Mutations in a nanobody designed against a phosphopantetheine-binding protein

The target was a phosphopantetheine-binding protein from Flavobacterium psychroterrae, possibly a single domain of it.

Target sequence: QYVAPVTDLEIELVKIWQEVLGVETIGITDNFFELGGHSLSATVVINKIMKSLNIEISLRDFLFKNDIRGIAEVISEREWLTTEVSFKNEIII

Starting nanobody (both chains numbered sequentially): QVQLQESGGGLVQPGGSLRLSCAASGDNFFIKVAGWYRQAPGHQRELVAVKRISSLPEYTESVKGRFTISRDNARKMVYLQMNSLKPEDTAVYYCNAIVSYPGLRNPEGYDYWGQGTQVTVSS

In silico complex, binder last:
């Protein structure tokens, strides 16, 4: 079943997969390989993620998760992207 | 180095709308977290809205349903759409961004602030 992207990260990942795979409609739970992906195209996707977002992901992690939801979770857990901004308020005099 | 410049503030009647813009400029950076804060005279600066690339936006309770934070990553712009404005929304609004740079790893990111734009809601 189609699951639409909702976060900026998910939206960008869908865009990257669309560019690499040539598929118009990609849900965040769609399997990369069932959409026509393979190891070479995964490497291209990983490089585009680094260029577009400054986010590194290994080929192993990419292939293990095999969908956008899982890739987004790995990215979110490993980076400071979950840092609570509201708790870093500066005191302004 | 990144510089943030707010615009779009001004005087508006209660019930009106304003759209704040924040232009981020600099070399080769990525905005990972964008935020809007506000400070009214005699009050502490408070978080209004925050948008991380990895999650849905979060808002302080008093603005939920009225304010929307958004981004244009290609243009390095951050916006705050403010609808149904109330006198209580009167404040200086500050843009905040936490950024990353290619080849530089900082667990907390690099934090930048704008100089603020005045929003005044009066009848």

All structures and changes in binding described here came from computation, not from measurement.

1. The starting nanobody received p.Ser100Asn, p.Pro102Val and p.Asp111Lys in CDR3, and the modelled interface deteriorated. Ser100 had hydrogen-bonded to target Asn54, which Pro102 only grazed, while Asp111 had no regular partner. The mutant could not be placed reliably. Losing the serine's bond or the proline's rigidity may have mattered, but the effects were inseparable. The starting design remained the running best.

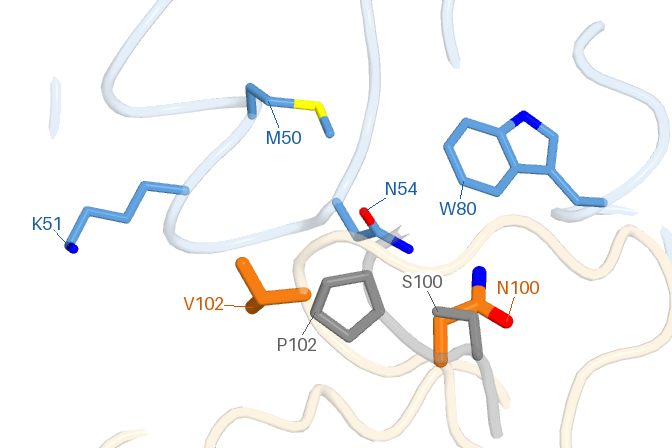
Mutations p.Ser100Asn and p.Pro102Val near target Met50, Lys51, Asn54 and Trp80, with old side chains gray, new ones orange and target residues blue. The close-ups each come from a single predicted structure, whose polar contacts are dashed; the description keeps to bonds found in a majority of the models.

2. With p.Ile98Gly and p.Ser100Phe in CDR3, the design underperformed badly in silico. Ile98 had rested against target Trp80, and Ser100 had bonded to target Asn54. Glycine offers no side chain for packing and phenylalanine no hydroxyl, which may explain why no dependable pose emerged. Neither mutation was kept.

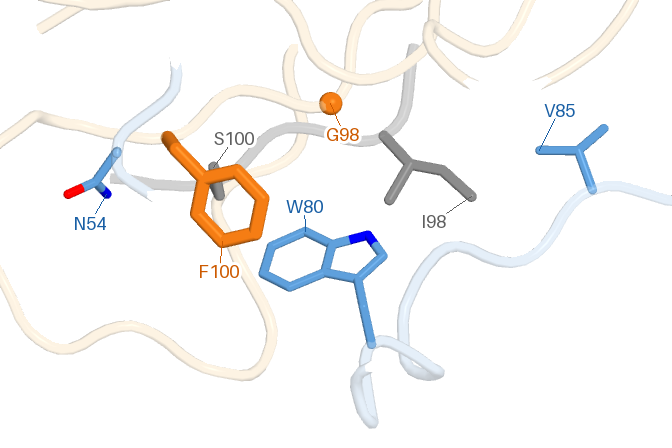
Mutations p.Ile98Gly and p.Ser100Phe near target Asn54, Trp80 and Val85.

3. Combining p.Ser54Thr in CDR2 with p.Gly109Tyr in CDR3 was predicted to improve binding. Ser54 had only brushed the target, whereas threonine, larger by a methyl group, packed against target Ser76. Gly109 had skimmed target Trp80; tyrosine hydrogen-bonded to target Glu79 and Thr82 and lay against Thr82 and Thr83. The pose shifted, and binder Lys32 gained a salt bridge to Glu79. Both larger side chains plausibly filled unused space, and this design became the running best.

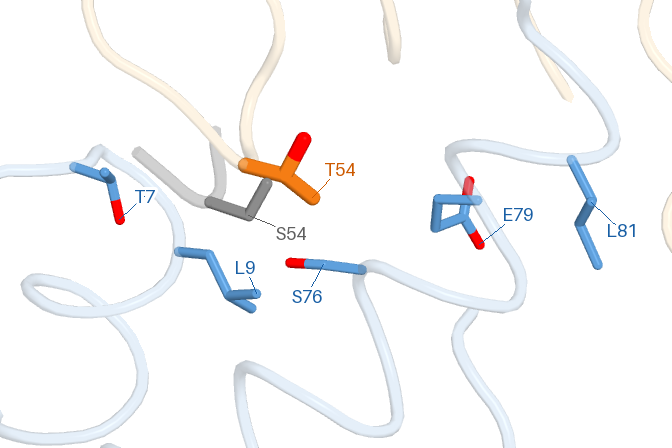
Mutation p.Ser54Thr near target Thr7, Leu9, Ser76, Glu79 and Leu81.

4. After p.Thr54Val and p.Ser100Leu, the modelled interface deteriorated sharply. Thr54 had contacted target Ser76, and Ser100 had bonded to target Asn54; the mutant had no trustworthy pose. Both mutations exchanged a hydroxyl-bearing side chain for a hydrocarbon, perhaps a poor match for these polar partners. Design 3 remained the running best.

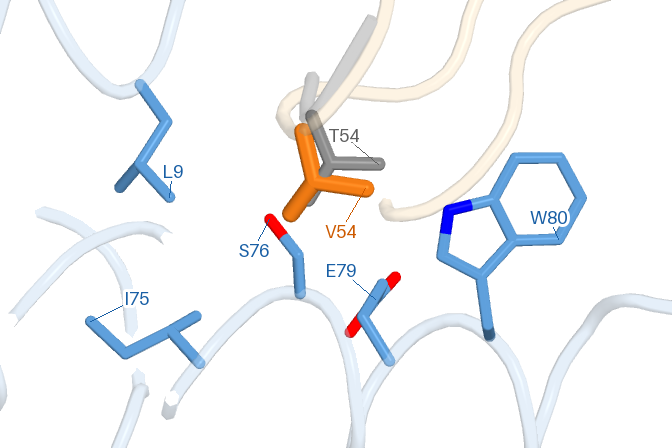
Mutation p.Thr54Val near target Leu9, Ile75, Ser76, Glu79 and Trp80.

5. The pair p.Val33Thr in CDR1 and p.Tyr109Leu left predicted binding essentially unchanged. Neither residue at position 33 touched the target consistently. The pose shifted, and leucine kept none of the tyrosine's contacts with target Glu79, Thr82 and Thr83, so those contacts appeared dispensable here. The pair was not carried forward.

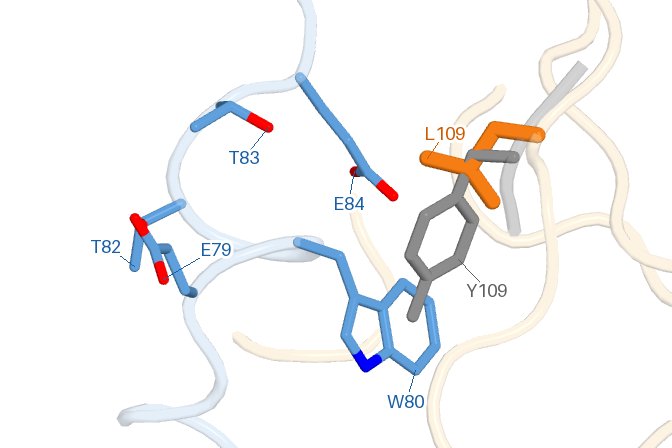
Mutation p.Tyr109Leu near target Glu79, Trp80, Thr82, Thr83 and Glu84.

6. A design carrying p.Leu56Tyr and p.Tyr59Phe in CDR2 underperformed in silico. Tyr56 met target Val6 as leucine had, and position 59 went from no stable contact to a glancing one with target Phe87. Binder Arg71 gained a salt bridge to target Asp8, while binder Tyr109 left target Thr83. These mixed changes did not clearly explain the decline, and design 3 was retained.

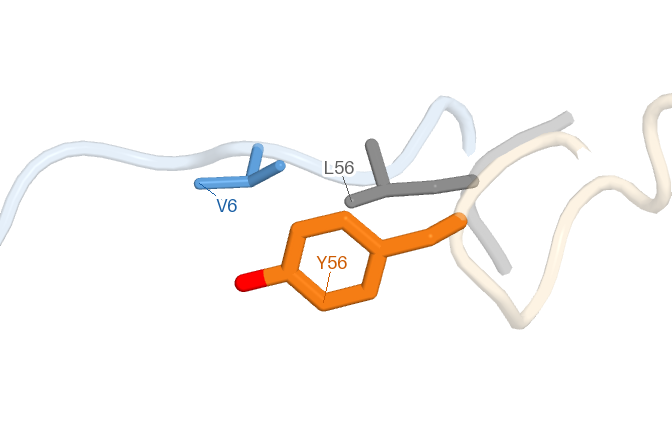
Mutation p.Leu56Tyr beside target Val6.

7. Together, p.Thr54Ser and p.Tyr109Asn were predicted to impair binding severely. Serine still reached target Ser76, but the short asparagine lost the tyrosine's hydrogen bonds and only grazed target Thr82 and Thr83. Binder Lys32 also lost its links to target Asn54 and Glu79. Since design 5 had tolerated losing the tyrosine's contacts, the missing Thr54 methyl or the disturbance at Lys32 may have contributed. Both mutations were dropped.

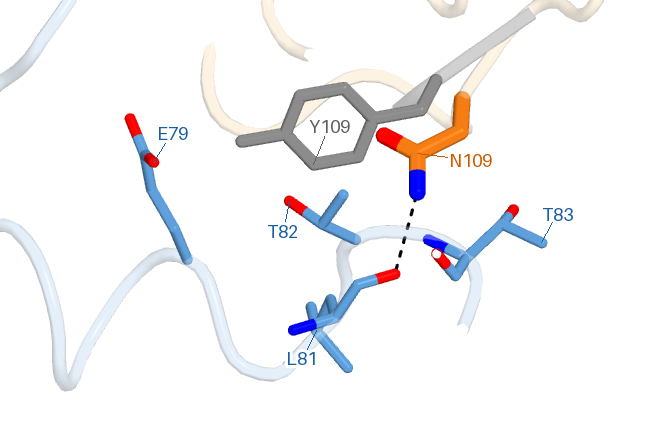
Mutation p.Tyr109Asn near target Glu79, Leu81, Thr82 and Thr83.

8. With p.Lys32His in CDR1 and p.Ser100His in CDR3, the modelled interface improved. Lys32 had bonded to the backbone of target Asn54 and paired with Glu79. In a shifted pose, His32 instead bonded to the backbone of target Leu53 and nestled against Ile55 and Trp80. Position 100 traded its bond to Asn54 for packing and a hydrogen bond with Trp80, and binder Arg52 gained bonds to the backbone of target Leu81 and Thr83. Histidine's compact polar ring can both pack and hydrogen-bond, which may have suited the surroundings of the tryptophan. This design became the running best.

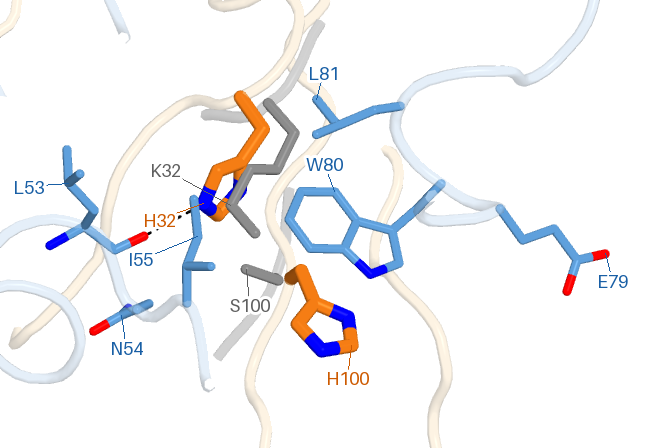
Mutations p.Lys32His and p.Ser100His near target Leu53, Asn54, Ile55, Glu79, Trp80 and Leu81.

9. Introducing p.Leu56Arg in CDR2 and p.Tyr101Leu in CDR3 was predicted to impair binding substantially. Arginine kept the contact with target Val6, and position 101 had no lasting partner before or after. However, binder His100 lost its bond to target Trp80, and binder Pro102 left target Met50. An indirect change in CDR3 shape was one possible cause. Design 8 was retained.

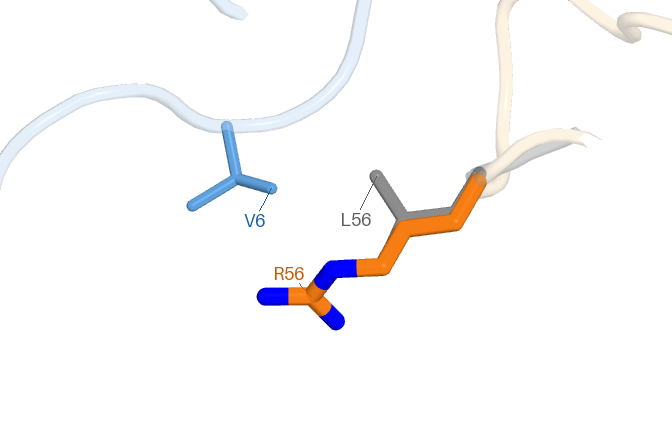
Mutation p.Leu56Arg beside target Val6.

10. The design with p.Val33Met and p.His100Tyr underperformed by a wide margin in silico. Val33 had skimmed target Trp80 and Leu81, whereas methionine reached Val85. Tyr100 stayed against Trp80 but hydrogen-bonded to the backbone of target Leu53 instead. The pose moved, and binder His32 lost its contacts with Leu53, Ile55 and Trp80, suggesting that the longer tyrosine competed for the same site. Neither mutation was kept.

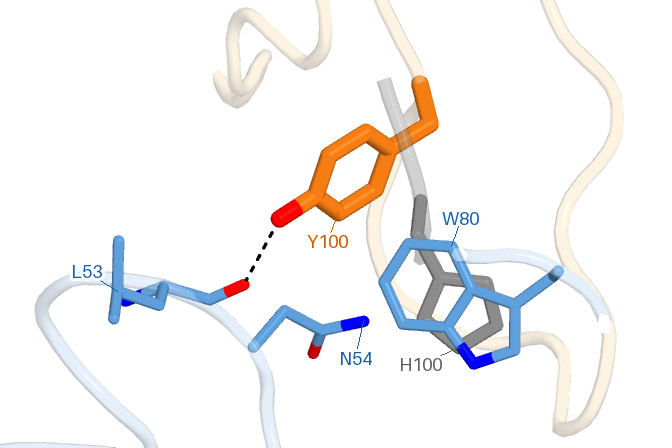
Mutation p.His100Tyr near target Leu53, Asn54 and Trp80.

11. Adding p.Asn28Asp in CDR1 and p.Ile98Arg and p.Pro107Ala in CDR3 gave a design that outperformed the running best in silico. Ile98 had hardly reached target Trp80; arginine lay against it and hydrogen-bonded to the backbone of Trp80 and Thr83. Its long chain and terminal donors probably suited a ring flanked by accessible carbonyls, although its effect was not isolated. Position 28 lost a backbone bond to target Asn54, and Ala107 made a faint new contact with target Glu79. In the framework, Tyr37 replaced Leu47 against target Val85 and Phe87, and Arg45 also met Phe87. This design became the running best.

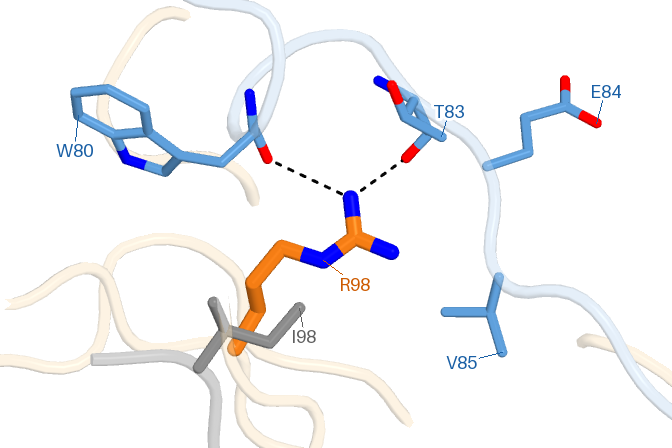
Mutation p.Ile98Arg near target Trp80, Thr83, Glu84 and Val85.

12. The modelled interface deteriorated markedly with p.Thr54Ser and p.Arg98Val. Serine kept the contact with target Ser76 and added a bond to Glu79, but valine retained none of the arginine's interactions with target Trp80 and Thr83. The pose shifted, and binder Tyr37 and Arg45 left target Phe87. Valine was probably too short to replace arginine and could not supply its side-chain bonds. Design 11 was retained.

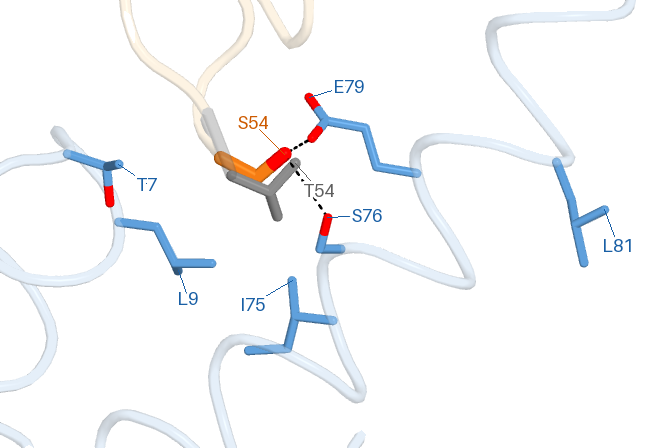
Mutation p.Thr54Ser near target Thr7, Leu9, Ile75, Ser76, Glu79 and Leu81.

13. In CDR3, p.Pro102Arg and p.Tyr109Met were predicted to impair binding greatly. Proline had fitted against target Met50 and Asn54, which arginine merely brushed. Methionine kept the tyrosine's contact with target Trp80 but not with Thr83, and binder Arg98 no longer lay against Trp80. Replacing rigid rings with flexible chains may have loosened the loop. Both mutations were dropped.

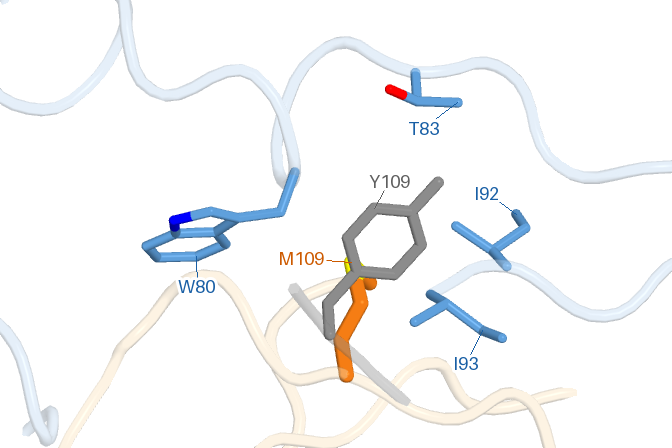
Mutation p.Tyr109Met near target Trp80, Thr83, Ile92 and Ile93.

14. With p.Phe30Val in CDR1 and p.Ala107Ile in CDR3, the design performed on a par with the running best in silico. Valine covered target Leu53 and Asn54 as phenylalanine had, and isoleucine, like alanine, only grazed target Glu79. An aromatic ring therefore seemed unnecessary at position 30. Design 11 remained the running best.

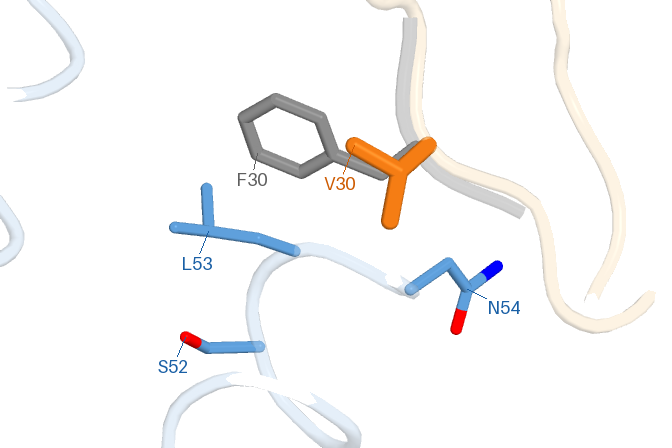
Mutation p.Phe30Val near target Ser52, Leu53 and Asn54.

15. The CDR2 mutations p.Lys51Met and p.Thr54Lys caused the modelled interface to deteriorate severely. Lys51 had formed a salt bridge with target Asp8, and Thr54 had sat against target Ser76; the mutant yielded no reliable pose. Methionine could not supply the charge, and lysine may have been too long for the threonine's site. Neither was carried forward.

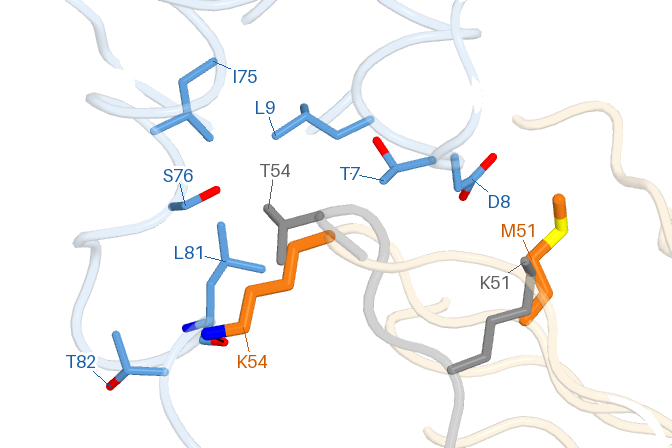
Mutations p.Lys51Met and p.Thr54Lys near target Thr7, Asp8, Leu9, Ile75, Ser76, Leu81 and Thr82.

16. Pairing p.Val33Tyr in CDR1 with p.Arg52Ser in CDR2 was predicted to impair binding strongly. Valine had packed against target Leu81, whereas tyrosine met Thr83. Arg52 had bonded to the Leu81 backbone, but serine only skimmed that residue. The pose shifted, and binder Tyr37 and Arg45 lost their contacts in the target's Val85–Phe87 patch. Added bulk at position 33, lost reach at 52, or both may have displaced the nanobody. Design 11 was retained.

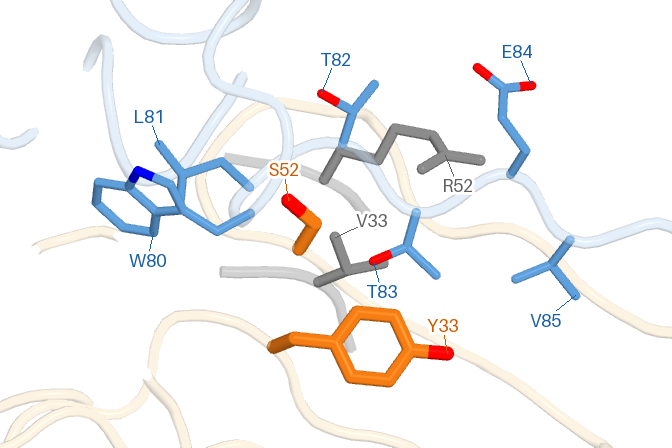
Mutations p.Val33Tyr and p.Arg52Ser near target Trp80, Leu81, Thr82, Thr83, Glu84 and Val85.

17. A design bearing p.Thr54Ile and p.Gly103Tyr underperformed heavily in silico. Thr54 had contacted target Ser76, and the backbone of Gly103 in CDR3 had bonded to target Glu56. The mutant's placement was uncertain. Isoleucine may have crowded the target helix, or the loop may have needed glycine's backbone freedom. Both mutations were discarded.

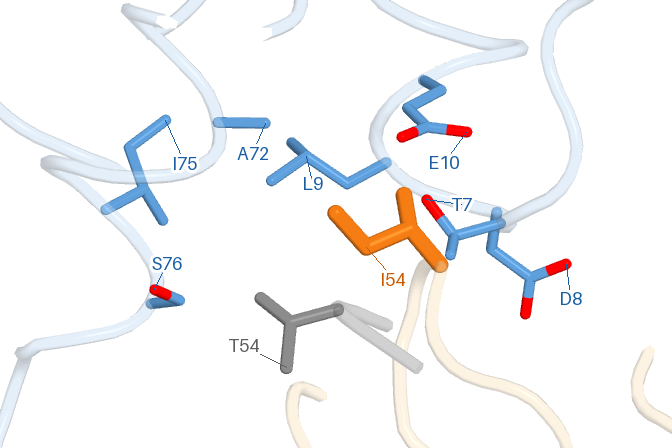
Mutation p.Thr54Ile, laid onto the earlier design's pose, near target Thr7, Asp8, Leu9, Glu10, Ala72, Ile75 and Ser76.

18. With p.Arg98Ile and p.Glu108Tyr in CDR3, the modelled interface deteriorated considerably. Isoleucine lost the arginine's hold on target Trp80 and Thr83, and tyrosine lost the glutamate's contact with target Ile93. The pose moved, and binder Tyr37 left target Val85 and Phe87. The resemblance to design 12 suggested that Arg98 helped to position the framework. Design 11 was retained.

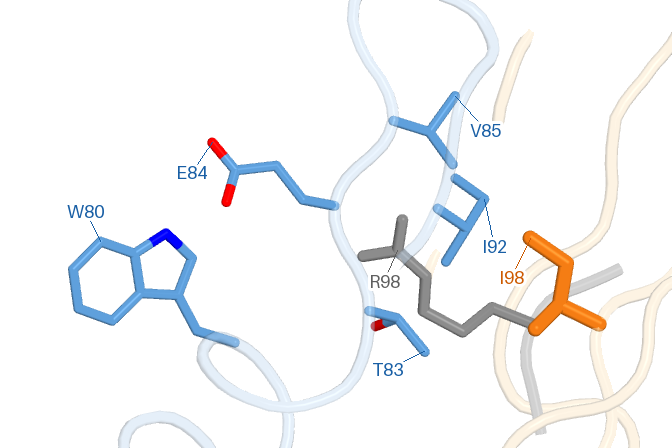
Mutation p.Arg98Ile near target Trp80, Thr83, Glu84, Val85 and Ile92.

19. The combination of p.Ile53Ala in CDR2 and p.Gly103Val was predicted to impair binding drastically. Ile53 had made backbone hydrogen bonds with target Asp8 and Leu9 and packed against both and Leu81, while Gly103 had bonded to target Glu56. No credible pose was obtained. Alanine would remove much of that packing, and branched valine could strain a loop shaped around glycine. Neither mutation was kept.

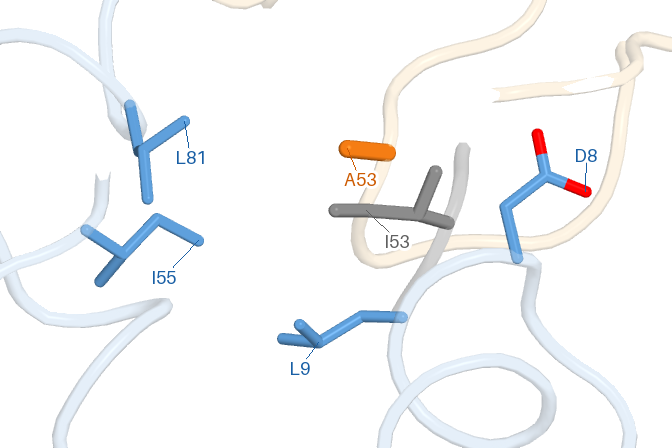
Mutation p.Ile53Ala near target Asp8, Leu9, Ile55 and Leu81.

Design 11 was the best overall and far outperformed the starting nanobody in silico, with a confidently modelled interface. It carried p.Asn28Asp, p.Lys32His, p.Ser54Thr, p.Ile98Arg, p.Ser100His, p.Pro107Ala and p.Gly109Tyr.

Final sequence: QVQLQESGGGLVQPGGSLRLSCAASGDDFFIHVAGWYRQAPGHQRELVAVKRITSLPEYTESVKGRFTISRDNARKMVYLQMNSLKPEDTAVYYCNARVHYPGLRNAEYYDYWGQGTQVTVSS

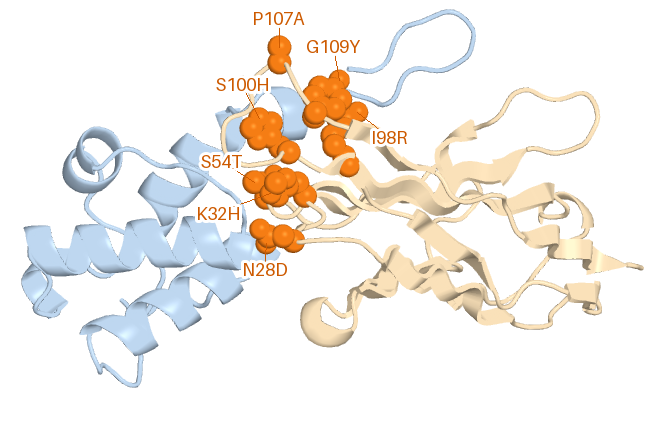
The final complex, with the target pale blue, the binder pale orange and side chains that differ from the start as orange spheres.

Because mutations were always combined, preferences at single positions remained inferences. The predictions favored surrounding target Trp80 with side chains able both to pack and to hydrogen-bond: compact histidines at binder positions 32 and 100, a long arginine reaching the target backbone from 98, and tyrosine at 109, although leucine there was tolerated in an earlier pose. In CDR2, they favored a positive Lys51 opposite target Asp8, Arg52 reaching the Leu81 backbone, hydrophobic Ile53 against Leu9 and Leu81, and a small, polar Thr54 against Ser76. The favored design also kept binder Leu56 against target Val6, Pro102 and Gly103 beside target Met50, Asn54 and Glu56, and framework Tyr37 and Trp113 over target Val85 and Phe87.

Position 30 accepted a smaller hydrophobic residue, and 107 a larger one. The predictions disfavored designs that put bulky residues at 33, replaced Thr54, Pro102 or Gly103, exchanged Arg98 for a short hydrophobic residue, or placed leucine, phenylalanine or tyrosine at 100.